The target is bacterial thioredoxin: MSNDAIELTTDNFEAEVLESDLPVVVDFWAEWCGPCKALSPLVDELAAEYDGQVKVGKVDIDSNTHLANEHRIQAVPTLIFFHKGHVLRRLTGNVSRSQLEEMFEQLVEVAEEDEA

The starting binder is this miniprotein: SSYDDYEPSEEQKYYLQQIYDILKKAKEKKLSKKETLEKLKKVFEEIEKKGDLEGLIRLKIMMNNLAMYDDEEDYQDFLKKMYDHAKKLLEKN

Structure prediction before any mutation:
Amino acid sequence: MSNDAIELTTDNFEAEVLESDLPVVVDFWAEWCGPCKALSPLVDELAAEYDGQVKVGKVDIDSNTHLANEHRIQAVPTLIFFHKGHVLRRLTGNVSRSQLEEMFEQLVEVAEEDEA
Amino acid sequence: SSYDDYEPSEEQKYYLQQIYDILKKAKEKKLSKKETLEKLKKVFEEIEKKGDLEGLIRLKIMMNNLAMYDDEEDYQDFLKKMYDHAKKLLEKN
């Protein structure tokens, strides 16, 4: 079982995100985006920490412009939090560690409530 | 592949030339940050009215990111990246 974030593309987005049994965090990023590169190690840490509870994927907007347009990405980084194919929240721009940790915790809580 | 480098249409090249000219003046410090963002925003508003934004999404997102830089050196470094990208798109055929 991999602890790394999944590479998401137009080809696998539906299966990996919209049809996922787990809540999903999607990190929209770009090579030219300094803040994205600063955020990436934190996203990877949380992907490992929440393995089995939250699926984490990354979309390169330069290679997946259709996905970026469909999800109305206005700036990067943008994190979108999915549960059962629905967007629960999005965070754009400078995202702190505490904001991200809080959102992962909230996402797990929502998923557990649905199981009850 | 459908996700390789984008090649603009003739109509998109018209708008891309305007974006390039604005970025060139901004890179040469002939426009303020505020003037640059206002001019870029107007061009993208015209593109959106025509429904022809696909392929230029990267530049629109870069413009929104450009607005977020408060430090002058970071702003100028990113502006150069936008300029280089716009120039590349214009040179493709």

All structures and outcomes here come from a structure prediction model, and none has been tested experimentally.

Q: What happens with N64Q, in the binder's third helix?

A: The modelled interface deteriorates sharply. Binder N64 packs against target Q74 and hydrogen-bonds to its backbone, whereas the variant cannot be placed reliably on the target. Glutamine keeps the amide but adds a carbon, which probably overshoots that backbone. The parent sequence stays.

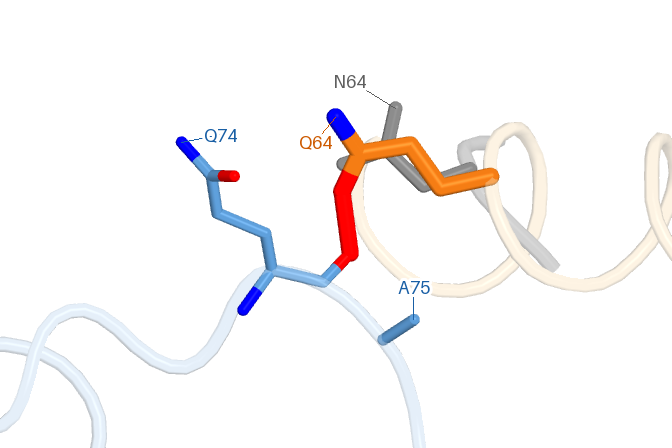
N64Q beside target Q74 and A75, with the old side chain gray, the new one orange and target residues blue. These views use one predicted model apiece and draw its polar contacts as dashes; a bond that most other predictions lack is treated as absent in the text.

Q: How does I57T/R58V/N65E, in the same helix, fare?

A: It is predicted to be harmful and is dropped. Binder position 57 trades target N69 for A68. V58 still touches target W32, but cannot make arginine's salt bridge to target D62. E65 loses asparagine's packing on target W32 and A75 and its hydrogen bond to the V76 backbone. The binder shifts, and new contacts from its E54 to target H66 and N69 apparently do not compensate.

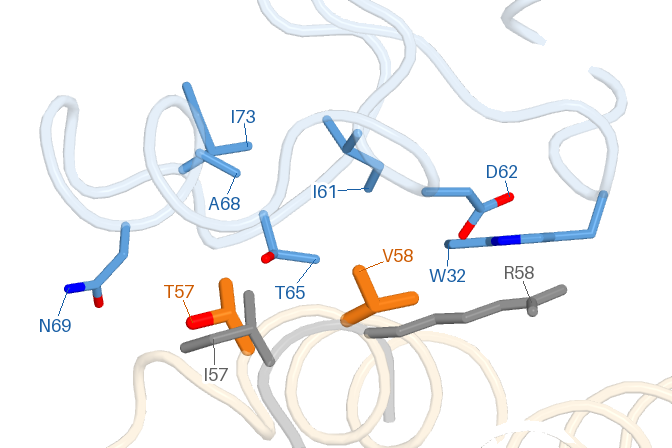
R58V and I57T with target W32, I61, D62, A68 and N69.

Q: What about N64S?

A: Expected affinity falls steeply, so the parent sequence stands. Serine still hydrogen-bonds to the backbone of target Q74, but packs on A75 instead of Q74. With both a longer and a shorter side chain faring badly, asparagine's particular reach and shape seem to matter.

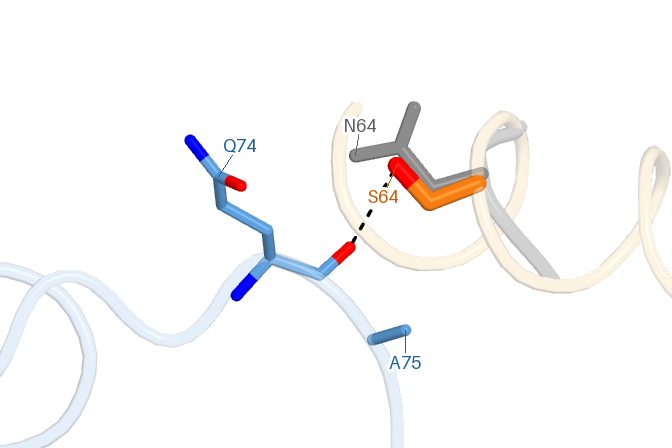
N64S beside target Q74 and A75.

Q: What does Y3W/I61N/M62D/N65Q do?

A: It is predicted to be very harmful and is discarded. No dependable binding pose emerges. In the parent sequence, Y3 only grazes target S63, but I61 nestles among target W32, I61 and I73 through V76, while M62 and N65 also lie against W32. Putting polar groups in place of the isoleucine and methionine plausibly spoils this hydrophobic packing, though no edit can be singled out.

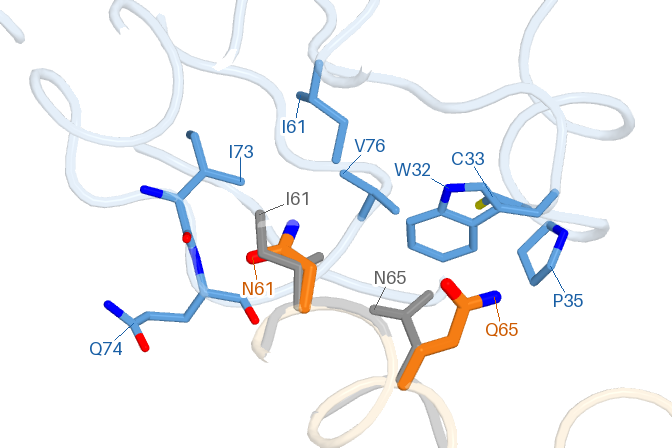
I61N and N65Q, with the variant laid onto the earlier pose, near target W32, I61, Q74 and V76.

Q: And H85F, in the binder's fourth helix?

A: The modelled interface improves, and this variant becomes the parent sequence. Neither side chain contacts the target steadily, and binder R58 even loses some packing on target D62, so contacts do not explain the gain. Phenylalanine might help the binder's own helices pack.

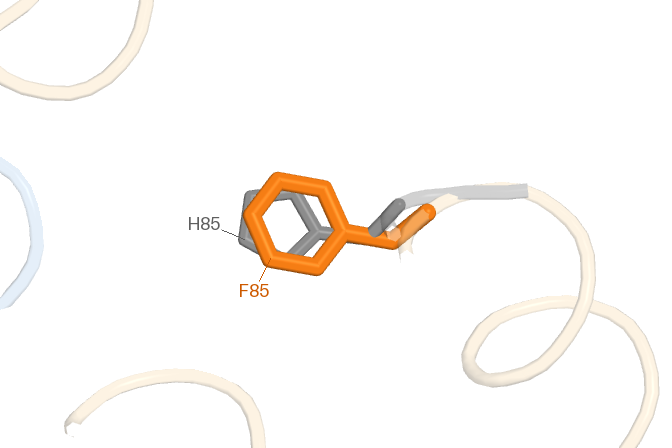
H85F, with no target residue close enough to draw.

Q: Where does S1D/S2N/L53M/I57L lead?

A: It is expected to enhance affinity, and all four edits are carried forward. Binder S2 already hydrogen-bonds to the backbone of target D62; N2 engages more of that stretch, bonding with D62, N64 and T65 and packing on S63. L57 keeps the contact with target N69, M53 stays off the interface, and D1 sits near the like charge of target D62. The better-anchored N-terminus is a plausible cause, but is not isolated.

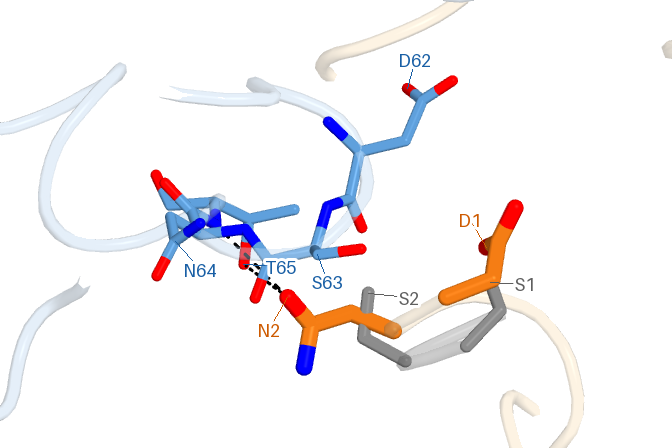
S2N and S1D along target D62, S63, N64 and T65.

Q: What follows from D1Y/Y3R/M62Y?

A: The modelled interface deteriorates badly, and the edits are left behind. Binder Y3 packs on target D62 and T65 in the parent sequence, but neither R3 nor Y1 holds a steady contact, and N2 loses hydrogen bonds to the target backbone. Y62 still meets target W32, so the loosened N-terminus may be the problem.

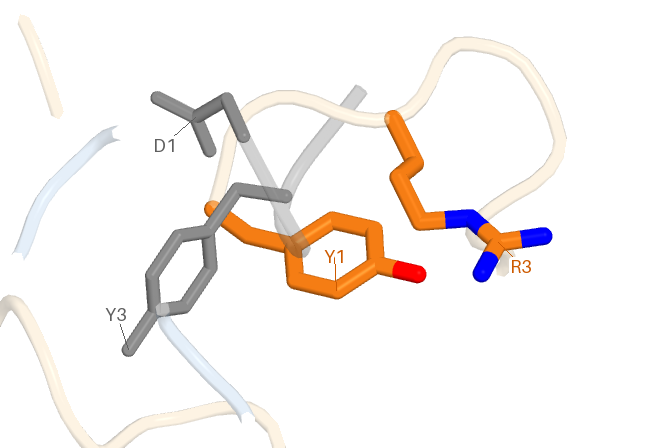
Y3R and D1Y, with the old binder laid onto the new pose and no target residue close enough to draw.

Q: Does S32T, in a binder loop, make a difference?

A: It is predicted to be harmless, with no clear gain, so the parent sequence is kept. Neither residue has a lasting target contact, and the extra methyl group seems easily accommodated.

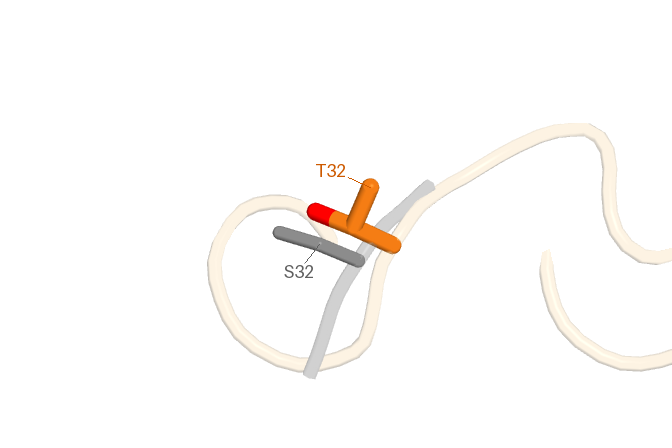
S32T, with no target residue in range.

Q: What is the effect of K39E/K41R/M62Q/F85Y?

A: It is expected to reduce affinity and is not adopted. Binder positions 39, 41 and 85 lie away from the target, and Q62 packs on target W32 as methionine does. Yet binder N2 loses its backbone pairing with target D62 and its contact with S63. The edited positions' own contacts leave the decline unexplained.

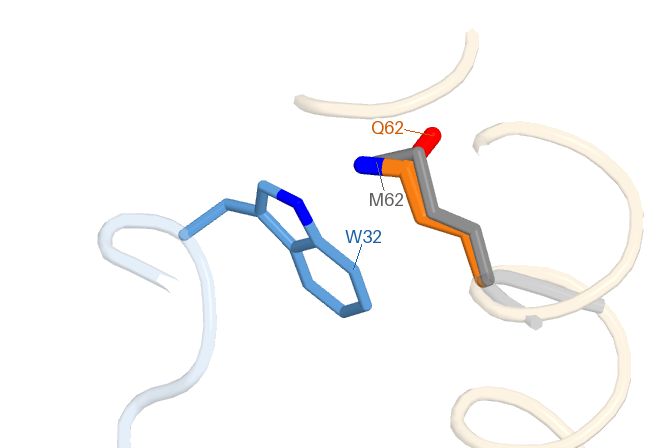
M62Q against target W32.

Q: How about Y3F/L57F/N65Q/M68K?

A: This variant is predicted to be severely harmful and is set aside. The model finds no convincing pose. Binder Y3 loses its hydroxyl, L57 grows bulkier beside target N69, and N65 lengthens where it bonds to the target V76 backbone. Lysine also brings a charge to where binder M68 rests on target A75 and G93. Any of these could disturb the fit.

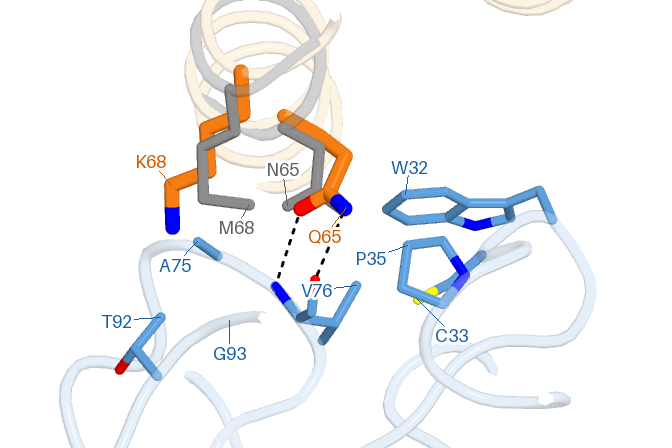
N65Q and M68K near target W32, A75, V76 and G93.

Q: What comes of D1E/L57T/Y69F?

A: The modelled interface is much poorer, and the parent sequence remains. Binder E1 only brushes target D62, the smaller T57 scarcely reaches target T65 and N69, and F69 loses tyrosine's light touch on target G34 and P35. Binder N2 and Y3 also shed contacts, suggesting that the interface loosens in several places.

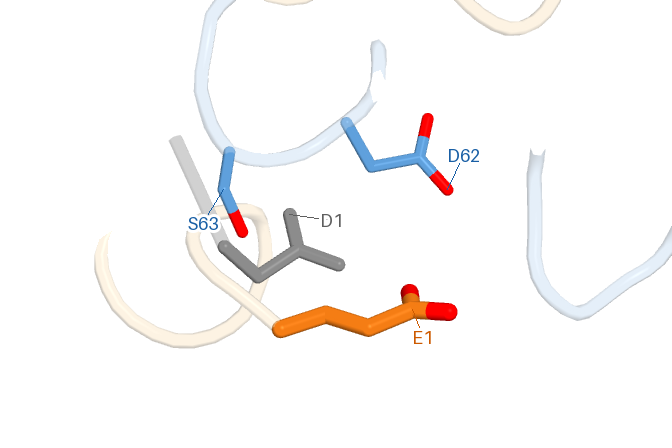
D1E near target D62 and S63.

Q: What does the model make of N2Y/L57P/I61Q/Y69E?

A: It predicts a large loss of affinity, and the variant is dropped. Its placement is too uncertain to read contacts from. The edits remove the binder N2 amide from beside target D62 through T65, put proline into a helix, and introduce a polar side chain against target W32 and I61. E69 also adds a charge near target P35. These are plausible liabilities, but inseparable here.

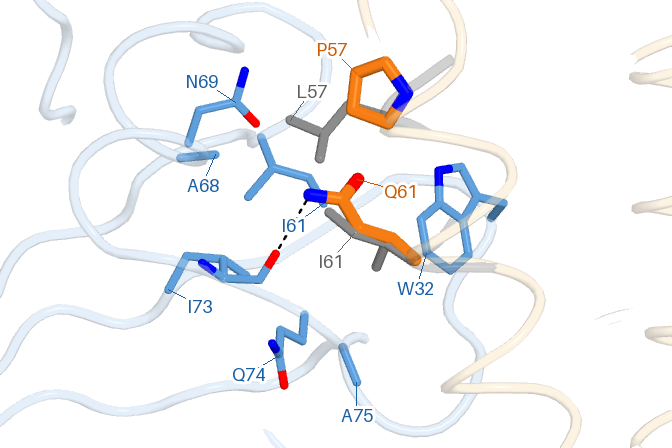
I61Q and L57P near target W32, I61, N69 and Q74.

Q: And K24E, in the binder's first helix?

A: The edit is predicted to be harmless, though not helpful, and is not retained. Neither side chain settles on the target, which probably explains why reversing the charge matters so little.

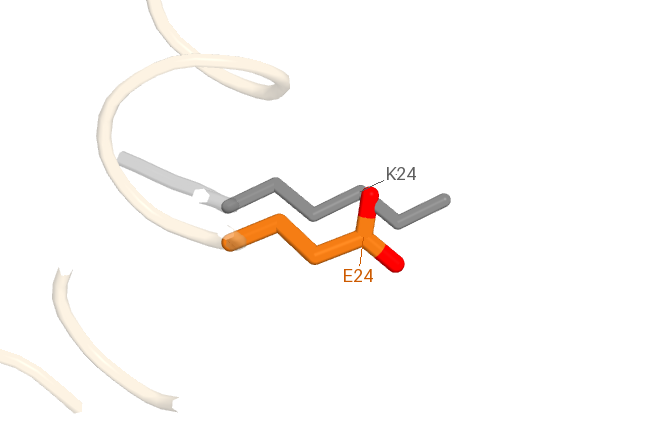
K24E, with no target residue nearby.

Q: What does M62E do?

A: The modelled interface deteriorates greatly, so methionine stays. Binder E62 still packs on target W32, but N2 loses hydrogen bonds to target D62 and N64, while binder Y69 and F78 gain packing on target P35. A negative charge against the tryptophan is probably costly and may alter how the binder sits.

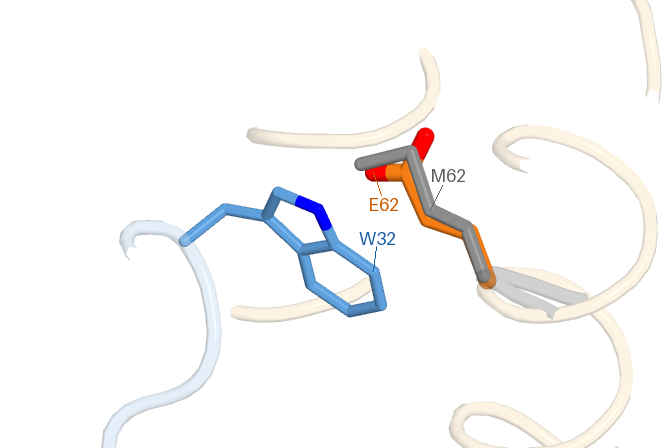
M62E against target W32.

Q: How does D1E/N2V/L57M/N65E turn out?

A: It is expected to reduce affinity drastically and is discarded. No trustworthy pose remains. Valine lacks the amide that binder N2 offers target T65, and glutamate cannot donate a hydrogen bond as binder N65 presumably does to the target V76 backbone. The edits at binder positions 1 and 57 may also contribute.

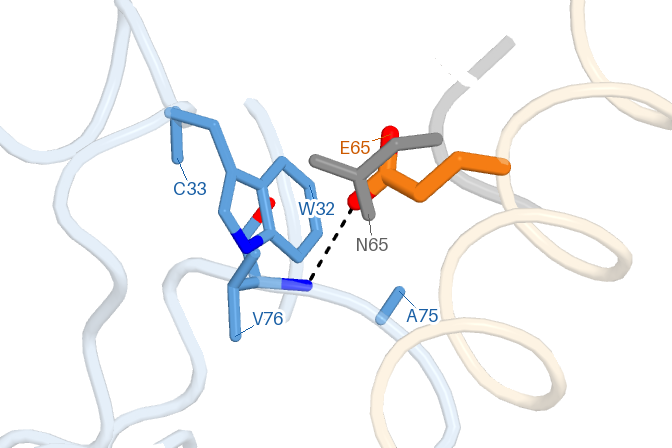
N65E near target W32, C33, A75 and V76.

Q: What happens with K60R/I61V/M62L/N65Y?

A: It is predicted to be highly harmful, leaving the parent sequence in place. The model cannot settle on an arrangement. Binder K60 only skims target Q74, but the other positions all pack on target W32. Valine shortens one side chain, leucine branches another, and tyrosine puts a large ring where asparagine meets the target V76 backbone. Hydrophobicity alone seems insufficient without the matching shape.

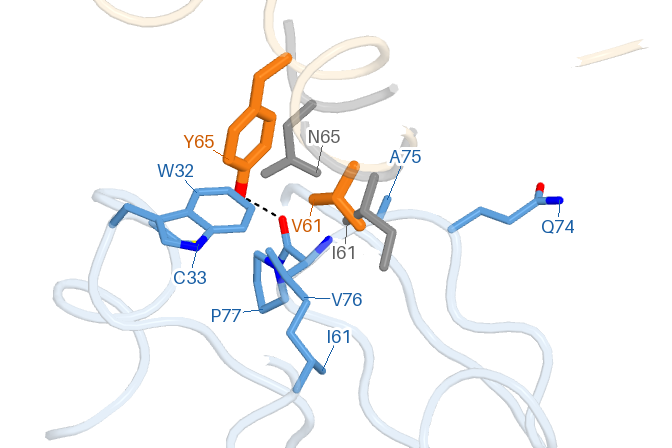
I61V and N65Y near target W32, I61, A75 and V76.

Q: What about D1N/Y3S/L57T/I61K?

A: Predicted affinity drops heavily, and the variant is not kept. No reliable complex forms in the model. Serine removes the ring that lies on target D62 and T65, threonine offers less surface to target N69, and lysine brings charge to the hydrophobic patch at target W32 and I61. These probably outweigh any relief from neutralizing binder D1 near target D62.

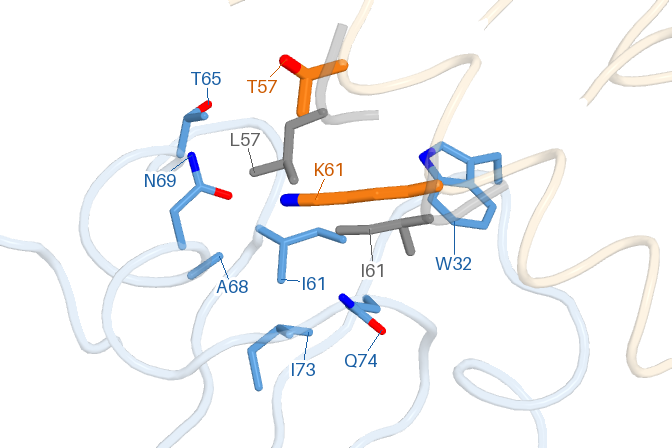
I61K and L57T near target W32, I61, N69 and Q74.

Q: What is the result of S32T/M62Q/K81A?

A: It is predicted to be helpful and becomes the parent sequence. Binder T32 stays off the target, Q62 keeps the packing on target W32, and A81 grazes W32 as lysine does. The N-terminus rearranges: binder N2 gives up contacts with target D62 and S63, while D1 leaves the repulsive D62 and hydrogen-bonds to target T10 and N64. That may explain the gain, but no edit earns sole credit: S32T alone is neutral, and M62Q also appears in a poorer variant.

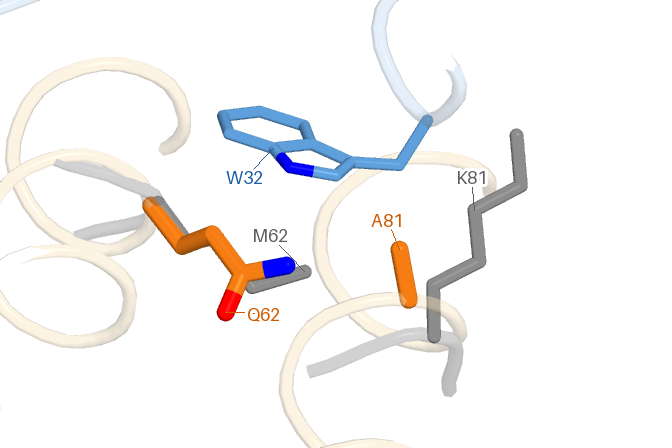
M62Q and K81A beside target W32.

The best design carries S1D/S2N/S32T/L53M/I57L/M62Q/K81A/H85F. Its interface is confidently modelled and is predicted to be far better than the starting one.

Its sequence is: DNYDDYEPSEEQKYYLQQIYDILKKAKEKKLTKKETLEKLKKVFEEIEKKGDMEGLLRLKIQMNNLAMYDDEEDYQDFLKAMYDFAKKLLEKN

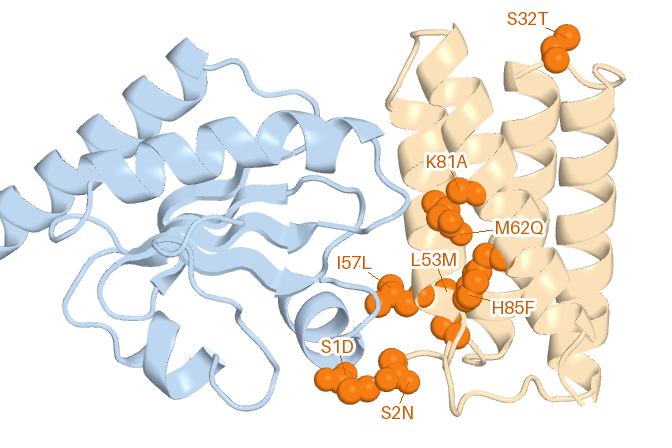
The final complex, with the target pale blue, the binder pale orange and side chains that differ from the start as orange spheres.

For this target, the predictions favor surrounding its W32 with binder R58, I61, Q62, N65 and F78. Position 61 appears to need a well-fitted hydrophobic side chain, and arginine at 58 adds a salt bridge to target D62. Position 62 accepts uncharged methionine or glutamine. Asparagines at binder 64 and 65 reach the backbone of target Q74 and V76, with the clearest evidence at 64, which is tested alone.

Around this core, binder L57 covers target A68 and N69, M68 covers target A75, T92 and G93, and Y69 meets target P35 and N94. A polar binder N-terminus hydrogen-bonds around target N64 and T65, supported by the ring of binder Y3. Away from the target, phenylalanine is favored over histidine at binder 85.

The predictions argue against resizing binder N64 or placing glutamate at 62. Less certainly, because these edits come in groups, they also discourage replacing binder N65, putting polar or charged residues at 61, and removing the tyrosine at 3.